The target is an HTH cro/C1-type domain-containing protein from Bacillota.

Target sequence: MKLDRIKLITEMARRRMTVVEMAKITGISRVTITNVRSGKSCSAAVGYAIAKALNMDPADLLETTED

Starting nanobody, numbered sequentially along the chain: QVQLQESGGGLVQAGGSLRLSCAASGNISGIFLMGWYRQAPGKERELVASILGGGLTFYADSVKGRFTISRDNAKNTVYLQMNSLKPEDTAVYYCAAARESSLSGKWGSVSAMAYWGQGTQVTVSS

Modelled complex:
Amino acid sequence: MKLDRIKLITEMARRRMTVVEMAKITGISRVTITNVRSGKSCSAAVGYAIAKALNMDPADLLETTED
Amino acid sequence: QVQLQESGGGLVQAGGSLRLSCAASGNISGIFLMGWYRQAPGKERELVASILGGGLTFYADSVKGRFTISRDNAKNTVYLQMNSLKPEDTAVYYCAAARESSLSGKWGSVSAMAYWGQGTQVTVSS
């Protein structure tokens, strides 16, 4: 699955949450978080954990489909 | 392969307490998400509580303030302390886990999990 990378970057910035801090909170590797922020796919477990670290509904963080 | 073994279920009177344990074994490297789910007869399996590798916890609204999830990293074991139990808490309780590379189908707290225990019955009598 892919997250909305712009929304993800924005919401992390609003919370002053770095990639290092996200990794510490979630237990997800910094490499994976960096990849997801760049628009690469992730597992549902990774997406769920990132959304929860941001105190967001996972559905609100999903990539908006554009044709 | 990851094996999850639940224990601690049983019969308890309303207002009572139980502590569930889930021990993880096998290839546990990279597991960062563990949690407890429950399924009552005729209902869908639902999240009860989860804990991330960094210690951040989450609870279903129906159990907030009554249940506490915790983790012992040295034993690769997750616990669910269930207090002030109600008949509505009666269900089979499952331990679940996921790692970064876990295959996923659809977005959802249940579909995000890759490994499941066999379940332990919790019955709360009035």
């Amino acid at each position: 699955m892919k997250l909305d990378r712009i929304k993800l970057i924005t919401e992390m910035a609003r919370r002053r949450m770095t990639v290092v801090e996200m990794a510490k909170i979630t237990g997800i590797s910094r490499v994976t978080i960096t990849n997801v922020r760049s628009g690469k796919s992730c597992s549902a477990a990774v997406g769920y954990a990132i959304a929860k670290a941001l105190n967001m509904d996972p559905a609100d963080l999903l990539e908006t489909t554009e044709d | 392969q990851v094996q999850l073994q639940e224990s601690g279920g049983g019969l308890v009177q309303a207002g009572g307490s139980l502590r569930l344990s889930c021990a993880a074994s096998g290839n546990i490297s990279g597991i960062f998400l563990m949690g407890w789910y429950r399924q009552a007869p005729g209902k869908e399996r639902e999240l009860v509580a989860s804990i991330l590798g960094g210690g951040l916890t989450f609870y279903a609204d129906s159990v907030k303030g009554r249940f506490t999830i915790s983790r012992d990293n040295a034993k690769n074991t997750v616990y669910l302390q269930m207090n002030s139990l109600k008949p509505e808490d009666t269900a089979v309780y499952y331990c679940a886990a996921a790692r970064e590379s876990s295959l996923s189908g659809k977005w959802g707290s249940v579909s995000a999990m890759a490994y499941w225990g066999q379940g332990t019955q919790v019955t709360v009598s009035s």

All structures and binding effects here are model predictions, and experiments might show something different.

The first mutant swaps the binder's Ser50 to Ala and Phe58 to Leu, and is predicted to associate far less readily than the starting design, our baseline. In CDR2, Ser50 hydrogen-bonds to target Tyr48 and Phe58 rests against target Lys52. Alanine lacks the hydroxyl and leucine the flat ring, but the mutant has no reliable pose, so we cannot tell which matters.

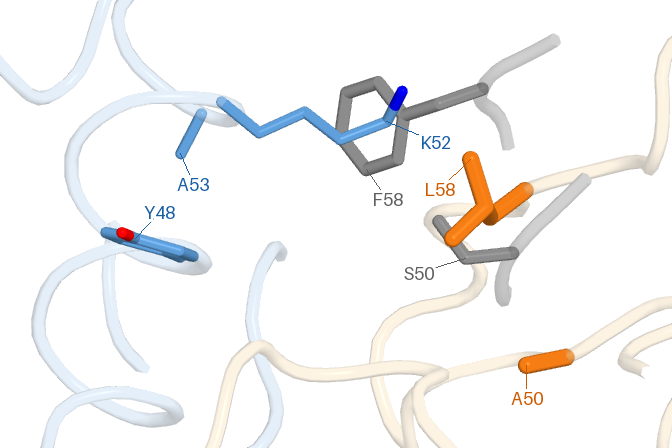
Ser50 to Ala and Phe58 to Leu near target Tyr48, Lys52 and Ala53, with old side chains gray, new ones orange and target residues blue. In every panel, a dashed line is a polar contact in that particular model; the text counts only contacts that most of the models share.

With Gly53 to Arg and Ser102 to Gly, predicted binding improves. Gly53 makes a backbone hydrogen bond with target Thr26, whereas Arg53 lies against the neighboring Gly27, where the lack of a side chain may leave it room. Position 102, in CDR3, only grazes target Ser43 either way. Arginine is the likelier contributor, though it is not tested alone. Both swaps enter the baseline.

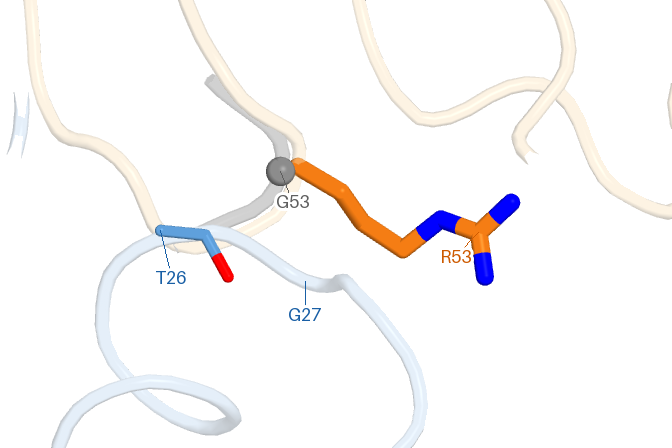
Gly53 to Arg beside target Thr26 and Gly27.

Phe32 to Leu, in CDR1, is computed to do better than the baseline. Leucine keeps the ring's contacts with target Ile28, Ala45 and Val46, trading Ala49 for Gly27, and binder Gly54 gains a backbone hydrogen bond with target Thr26. A smaller hydrophobic side chain probably fits this patch more comfortably and lets CDR2 settle. Leu32 is kept.

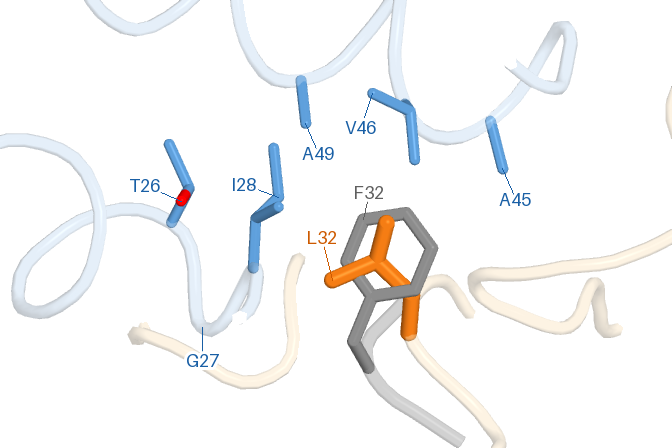
Phe32 to Leu among target Thr26, Gly27, Ile28, Ala45, Val46 and Ala49.

The mutant carrying Leu32 to Asp and Phe58 to Leu is expected to associate far less readily. No dependable pose emerges. Aspartate would put a charge against the target's nonpolar Ile28 and Val46, which is usually costly, but Leu58 also appears in the first mutant and may share the blame.

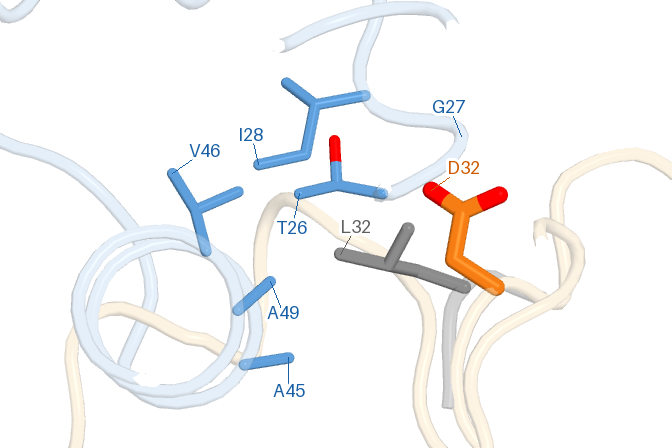
Leu32 to Asp, laid onto the earlier pose, near target Ile28, Ala45 and Val46.

Under four CDR3 swaps, Ala98 to Gly, Leu103 to Phe, Gly105 to Ala and Ala114 to Asp, modelled binding improves. None of the new residues touches the target more than lightly, although Phe103 now brushes Met1 and Cys42 as well as Ser43. Their neighbors gain more: binder Arg99 and Ser104 form backbone hydrogen bonds with target Ser43 and Met1, respectively. This suggests a better-seated loop, and all four are carried forward.

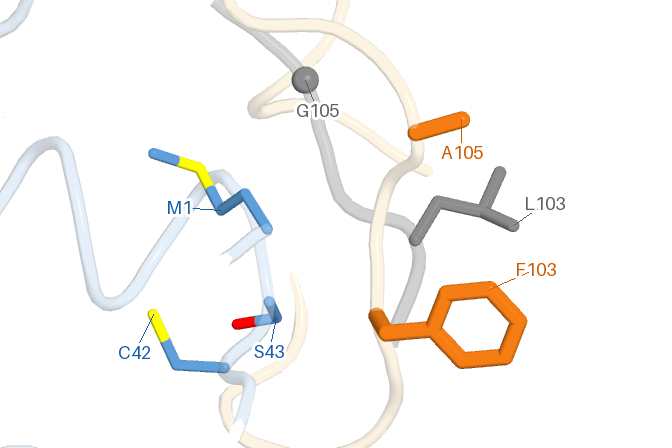
Leu103 to Phe and Gly105 to Ala near target Met1, Cys42 and Ser43, with the old binder laid onto the new pose.

Against this baseline, Arg53 to Gly, Arg99 to Asp, Gly102 to Asn and Ala112 to Gly together score far worse in the prediction. Position 53 lets go of target Gly27, positions 99 and 102 lose their backbone bonds to target Ser43, and position 112 loosens from target Ala44. The unchanged binder Glu100 also loses its hold on target Ile28 and Ser29, so the damage seems to spread beyond the swapped sites.

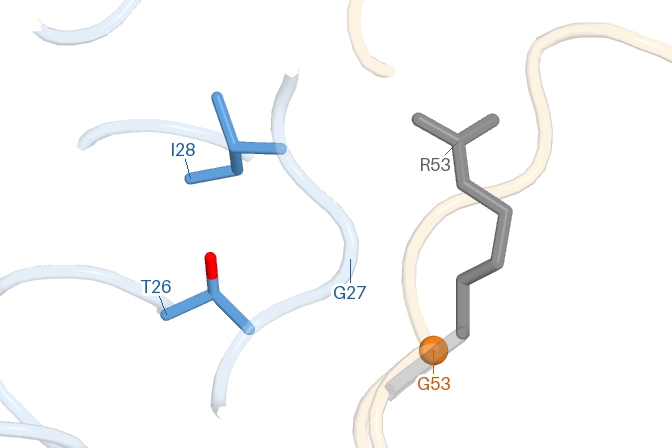
Arg53 to Gly beside target Thr26, Gly27 and Ile28.

Swapping Phe58 to Pro and Trp107 to Ala gives a mutant predicted to associate more readily. Proline keeps the contact with target Lys52. Tryptophan covers a broad target surface, including Met1, Ala44, Tyr48 and Leu62, all of which Ala107 gives up. Meanwhile binder Ala112 comes against target Tyr48, and binder Leu56 against target Ile25. Perhaps removing the bulky ring lets the remaining residues fit better, but the two swaps cannot be separated. Both join the baseline.

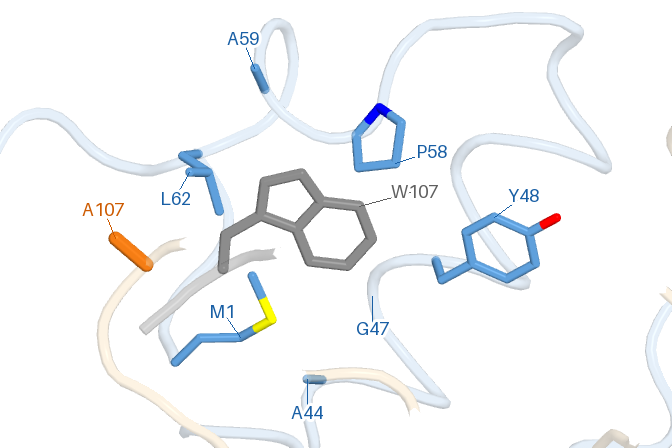
Trp107 to Ala near target Met1, Ala44, Gly47, Tyr48, Pro58, Ala59 and Leu62.

With Leu32 to Phe, Leu52 to Tyr, Gly54 to Asn and Gly102 to Glu, predicted binding is severely impaired. The mutant cannot be placed with confidence. In the baseline, Leu32 and Leu52 sit against the target's nonpolar patch and Gly54 bonds to the Thr26 backbone. Every swap adds bulk, so crowding is a plausible cause.

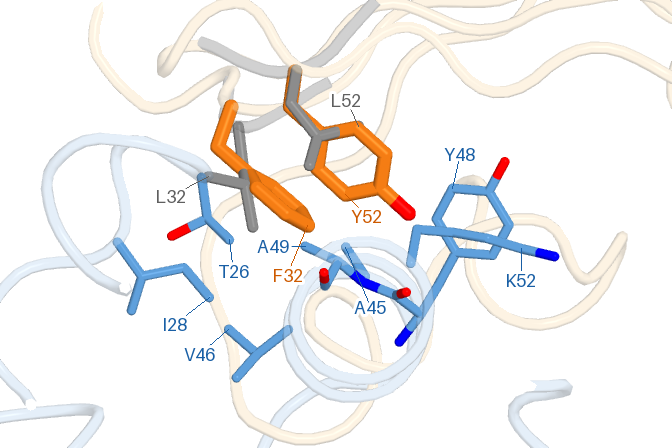
Leu32 to Phe and Leu52 to Tyr, laid onto the earlier pose, near target Thr26, Ile28, Ala45, Val46, Tyr48, Ala49 and Lys52.

Leu56 to Tyr with Arg99 to Met is computed to be worse than the baseline. Tyr56 touches target Ile25 and Lys52 just as leucine does, and Met99 retains the backbone bond to target Ser43. The contacts do not explain the drop.

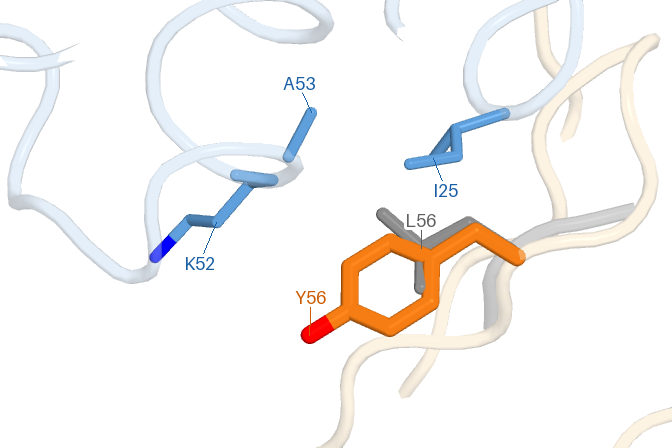
Leu56 to Tyr beside target Ile25, Lys52 and Ala53.

The mutant with Leu52 to Met and Gly98 to Asp is expected to associate far less readily. The whole pose shifts. Position 52 leaves target Thr26 and Ala49 for Ile25, position 98 moves from the edge of target Ala45 into a salt bridge with Lys24, and binder Ala112 loses target Tyr48. The new charge pair apparently cannot make up for the original fit.

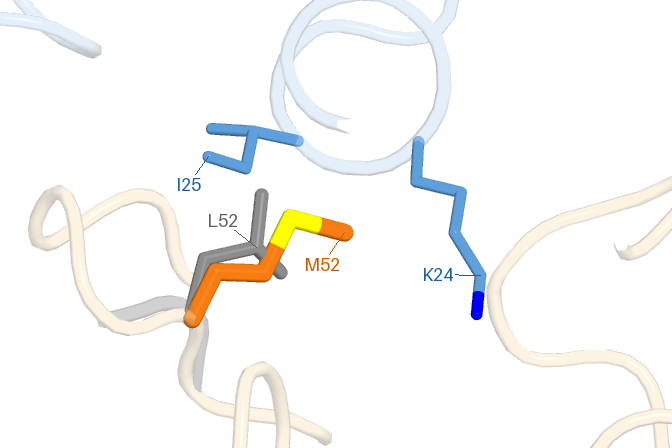
Leu52 to Met near target Lys24 and Ile25, with the old binder laid onto the new pose.

Under Leu56 to Asn and Ser104 to Ala, modelled binding is greatly impaired. Polar asparagine only skims target Ile25 and Lys52, where leucine lies snugly. Alanine has no hydroxyl to replace Ser104's hydrogen bonds to the backbone of target Met1 and Cys42. Either loss could account for the result.

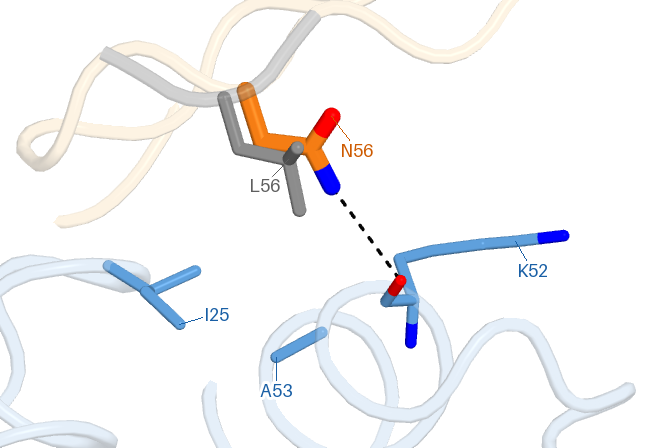
Leu56 to Asn beside target Ile25, Lys52 and Ala53.

Ser111 to Gly comes out about equal to the baseline in the prediction. Ser111 only brushes target Ala44, and glycine makes no lasting contact. Binder Ser104 also loses its bond to target Met1, which suggests that this bond is dispensable. The baseline keeps Ser111.

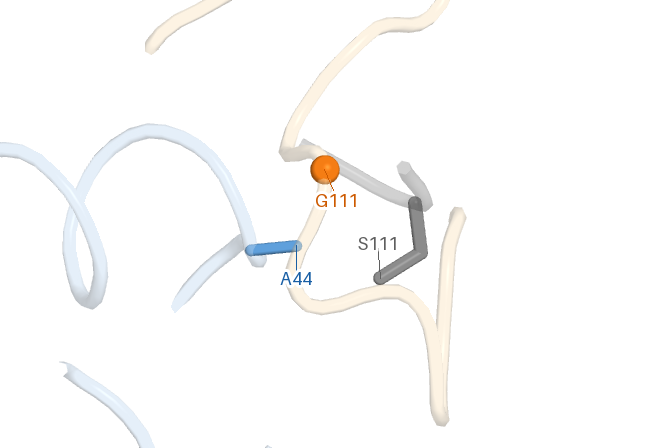
Gly111 in place of Ser111 near target Ala44.

Swapping Gly54 to Tyr and Ala112 to Met yields a mutant predicted to associate far less readily. Tyr54 touches target Lys24 and Gly27 but gives up the backbone bond with Thr26, and binder Leu56 slips off target Ile25. Met112 adds target Ala44 to its Tyr48 contact. The larger side chains find new partners, possibly at the expense of CDR2's close approach.

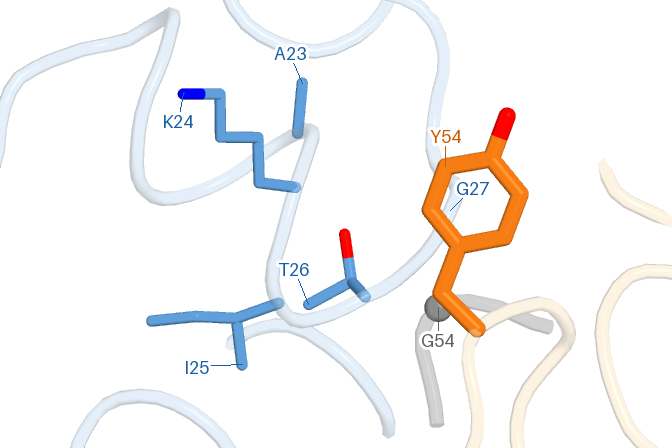
Gly54 to Tyr beside the target stretch from Ala23 to Gly27.

With Leu32 to Phe, Arg53 to Gly, Ala105 to Gly and Ala107 to Trp, computed binding is severely impaired. No trustworthy pose remains to show what replaces the baseline's contacts around target Gly27 and Ile28. All four residues are present in the starting design, which does dock, so their effect seems to depend on the other swaps made since.

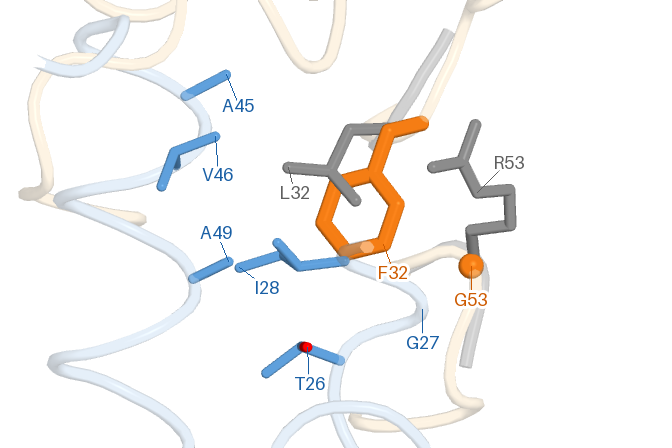
Leu32 to Phe and Arg53 to Gly, laid onto the earlier pose, near target Thr26, Gly27, Ile28, Ala45, Val46 and Ala49.

Gly102 to Asn is predicted to be roughly equivalent to the baseline. Asparagine sits more firmly against target Ser43, while binder Ser104 again loses its bond to target Met1. This swap is therefore unlikely to explain, by itself, the drop in the earlier mutant that included it. Gly102 stays.

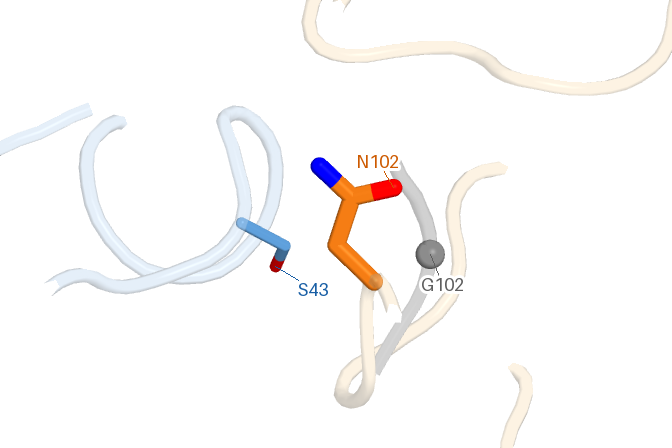
Gly102 to Asn beside target Ser43.

The mutant carrying Arg53 to Gly and Pro58 to Asp is expected to associate far less readily. Asp58 looks attractive, with a salt bridge to target Lys52 and a hydrogen bond to target Tyr48. However, Gly53 keeps only the backbone bond with target Thr26 and loses Gly27, and the binder's framework Leu47 parts from Tyr48. The new polar bonds may not repay those losses and the cost of stripping water from a carboxylate.

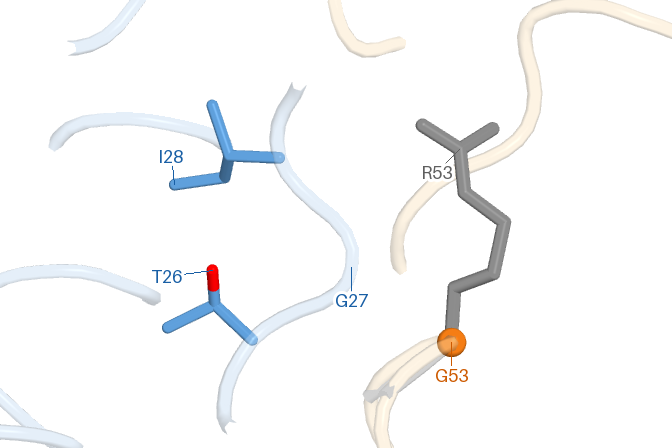
Arg53 to Gly next to target Thr26, Gly27 and Ile28.

Under Leu32 to Asn, Arg53 to Gly, Pro58 to Asp and Ala105 to Gly, predicted binding is again greatly impaired. Positions 53 and 58 behave as in the previous mutant, and position 105 remains peripheral. Asn32 hydrogen-bonds to the backbone of target Thr26 and Gly27 but abandons Ile28, Ala45 and Val46. That looks a poor trade, although the swaps at 53 and 58 already give a large drop without it.

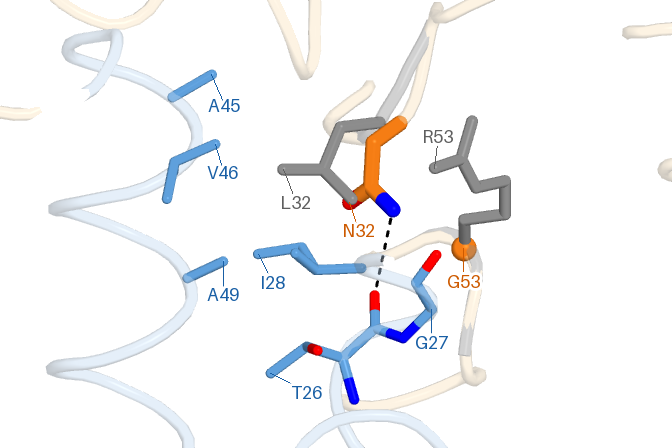
Leu32 to Asn and Arg53 to Gly among target Thr26, Gly27, Ile28, Ala45, Val46 and Ala49.

Leu52 to Phe is computed to do worse than the baseline. The ring keeps target Thr26 and Ala49 and also reaches Tyr48 and Lys52, but binder Leu47, Leu56 and Ser104 lose their contacts with target Tyr48, Ile25 and Met1, respectively. Phenylalanine probably overfills the space and displaces its neighbors.

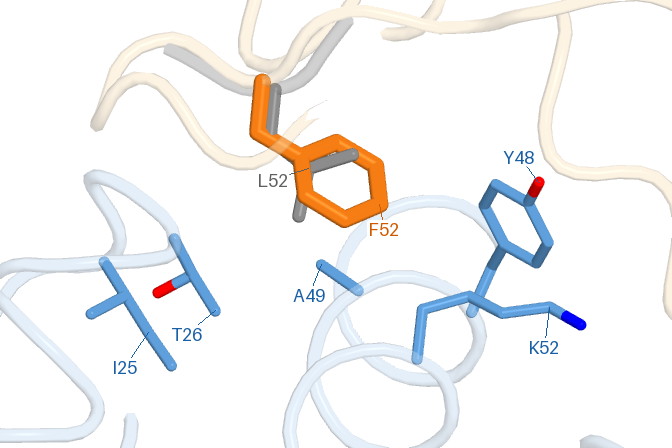
Leu52 to Phe among target Ile25, Thr26, Tyr48, Ala49 and Lys52.

The best design is thus the baseline reached with Phe58 to Pro and Trp107 to Ala. It also carries Leu32, Arg53, Gly98, Gly102, Phe103, Ala105 and Asp114. It is predicted to bind far better than the start, with a confidently modelled interface.

Final sequence: QVQLQESGGGLVQAGGSLRLSCAASGNISGILLMGWYRQAPGKERELVASILRGGLTPYADSVKGRFTISRDNAKNTVYLQMNSLKPEDTAVYYCAAGRESGFSAKAGSVSAMDYWGQGTQVTVSS

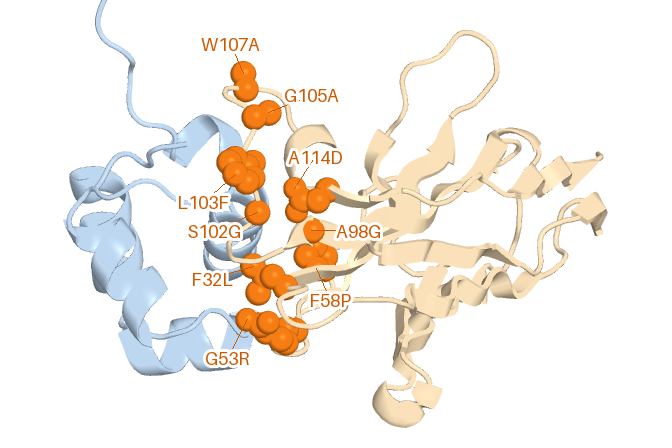
The whole final complex, with the target pale blue, the binder pale orange and the side chains that differ from the start as orange spheres.

For this target, the predictions favor medium-sized aliphatic side chains on its nonpolar surface: binder Leu32 against Ile28, Ala45 and Val46, Leu52 against Thr26 and Ala49, and Leu56 against Ile25 and Lys52. The evidence is cleanest at 32 and 52, where leucine beats phenylalanine in single swaps. At the target's Thr26 and Gly27, they favor Arg53 and Gly54 with their backbone hydrogen bonds, though these positions only ever change alongside others.

In the best model, target Tyr48 is surrounded by binder Leu33, Leu47, Ser50 and Ala112, with Ser50 supplying a hydrogen bond, and binder Pro58 rests on target Lys52. CDR3 provides polar anchors. Glu100, which is never swapped, bonds to target Ser29, Thr32 and Ser43, the Arg99 backbone to Ser43, and Ser104 to Cys42 and, less importantly, Met1. Binder positions 102 and 111 tolerate modest changes, and 107 needs no large ring when paired with Pro58.

The predictions argue against extra bulk at binder positions 32, 52 and 54, polar replacements for the interface leucines, and giving up the existing fit for a salt bridge to target Lys24 or Lys52. A swap that gains contacts of its own can still lower predicted binding, so check what its neighbors lose.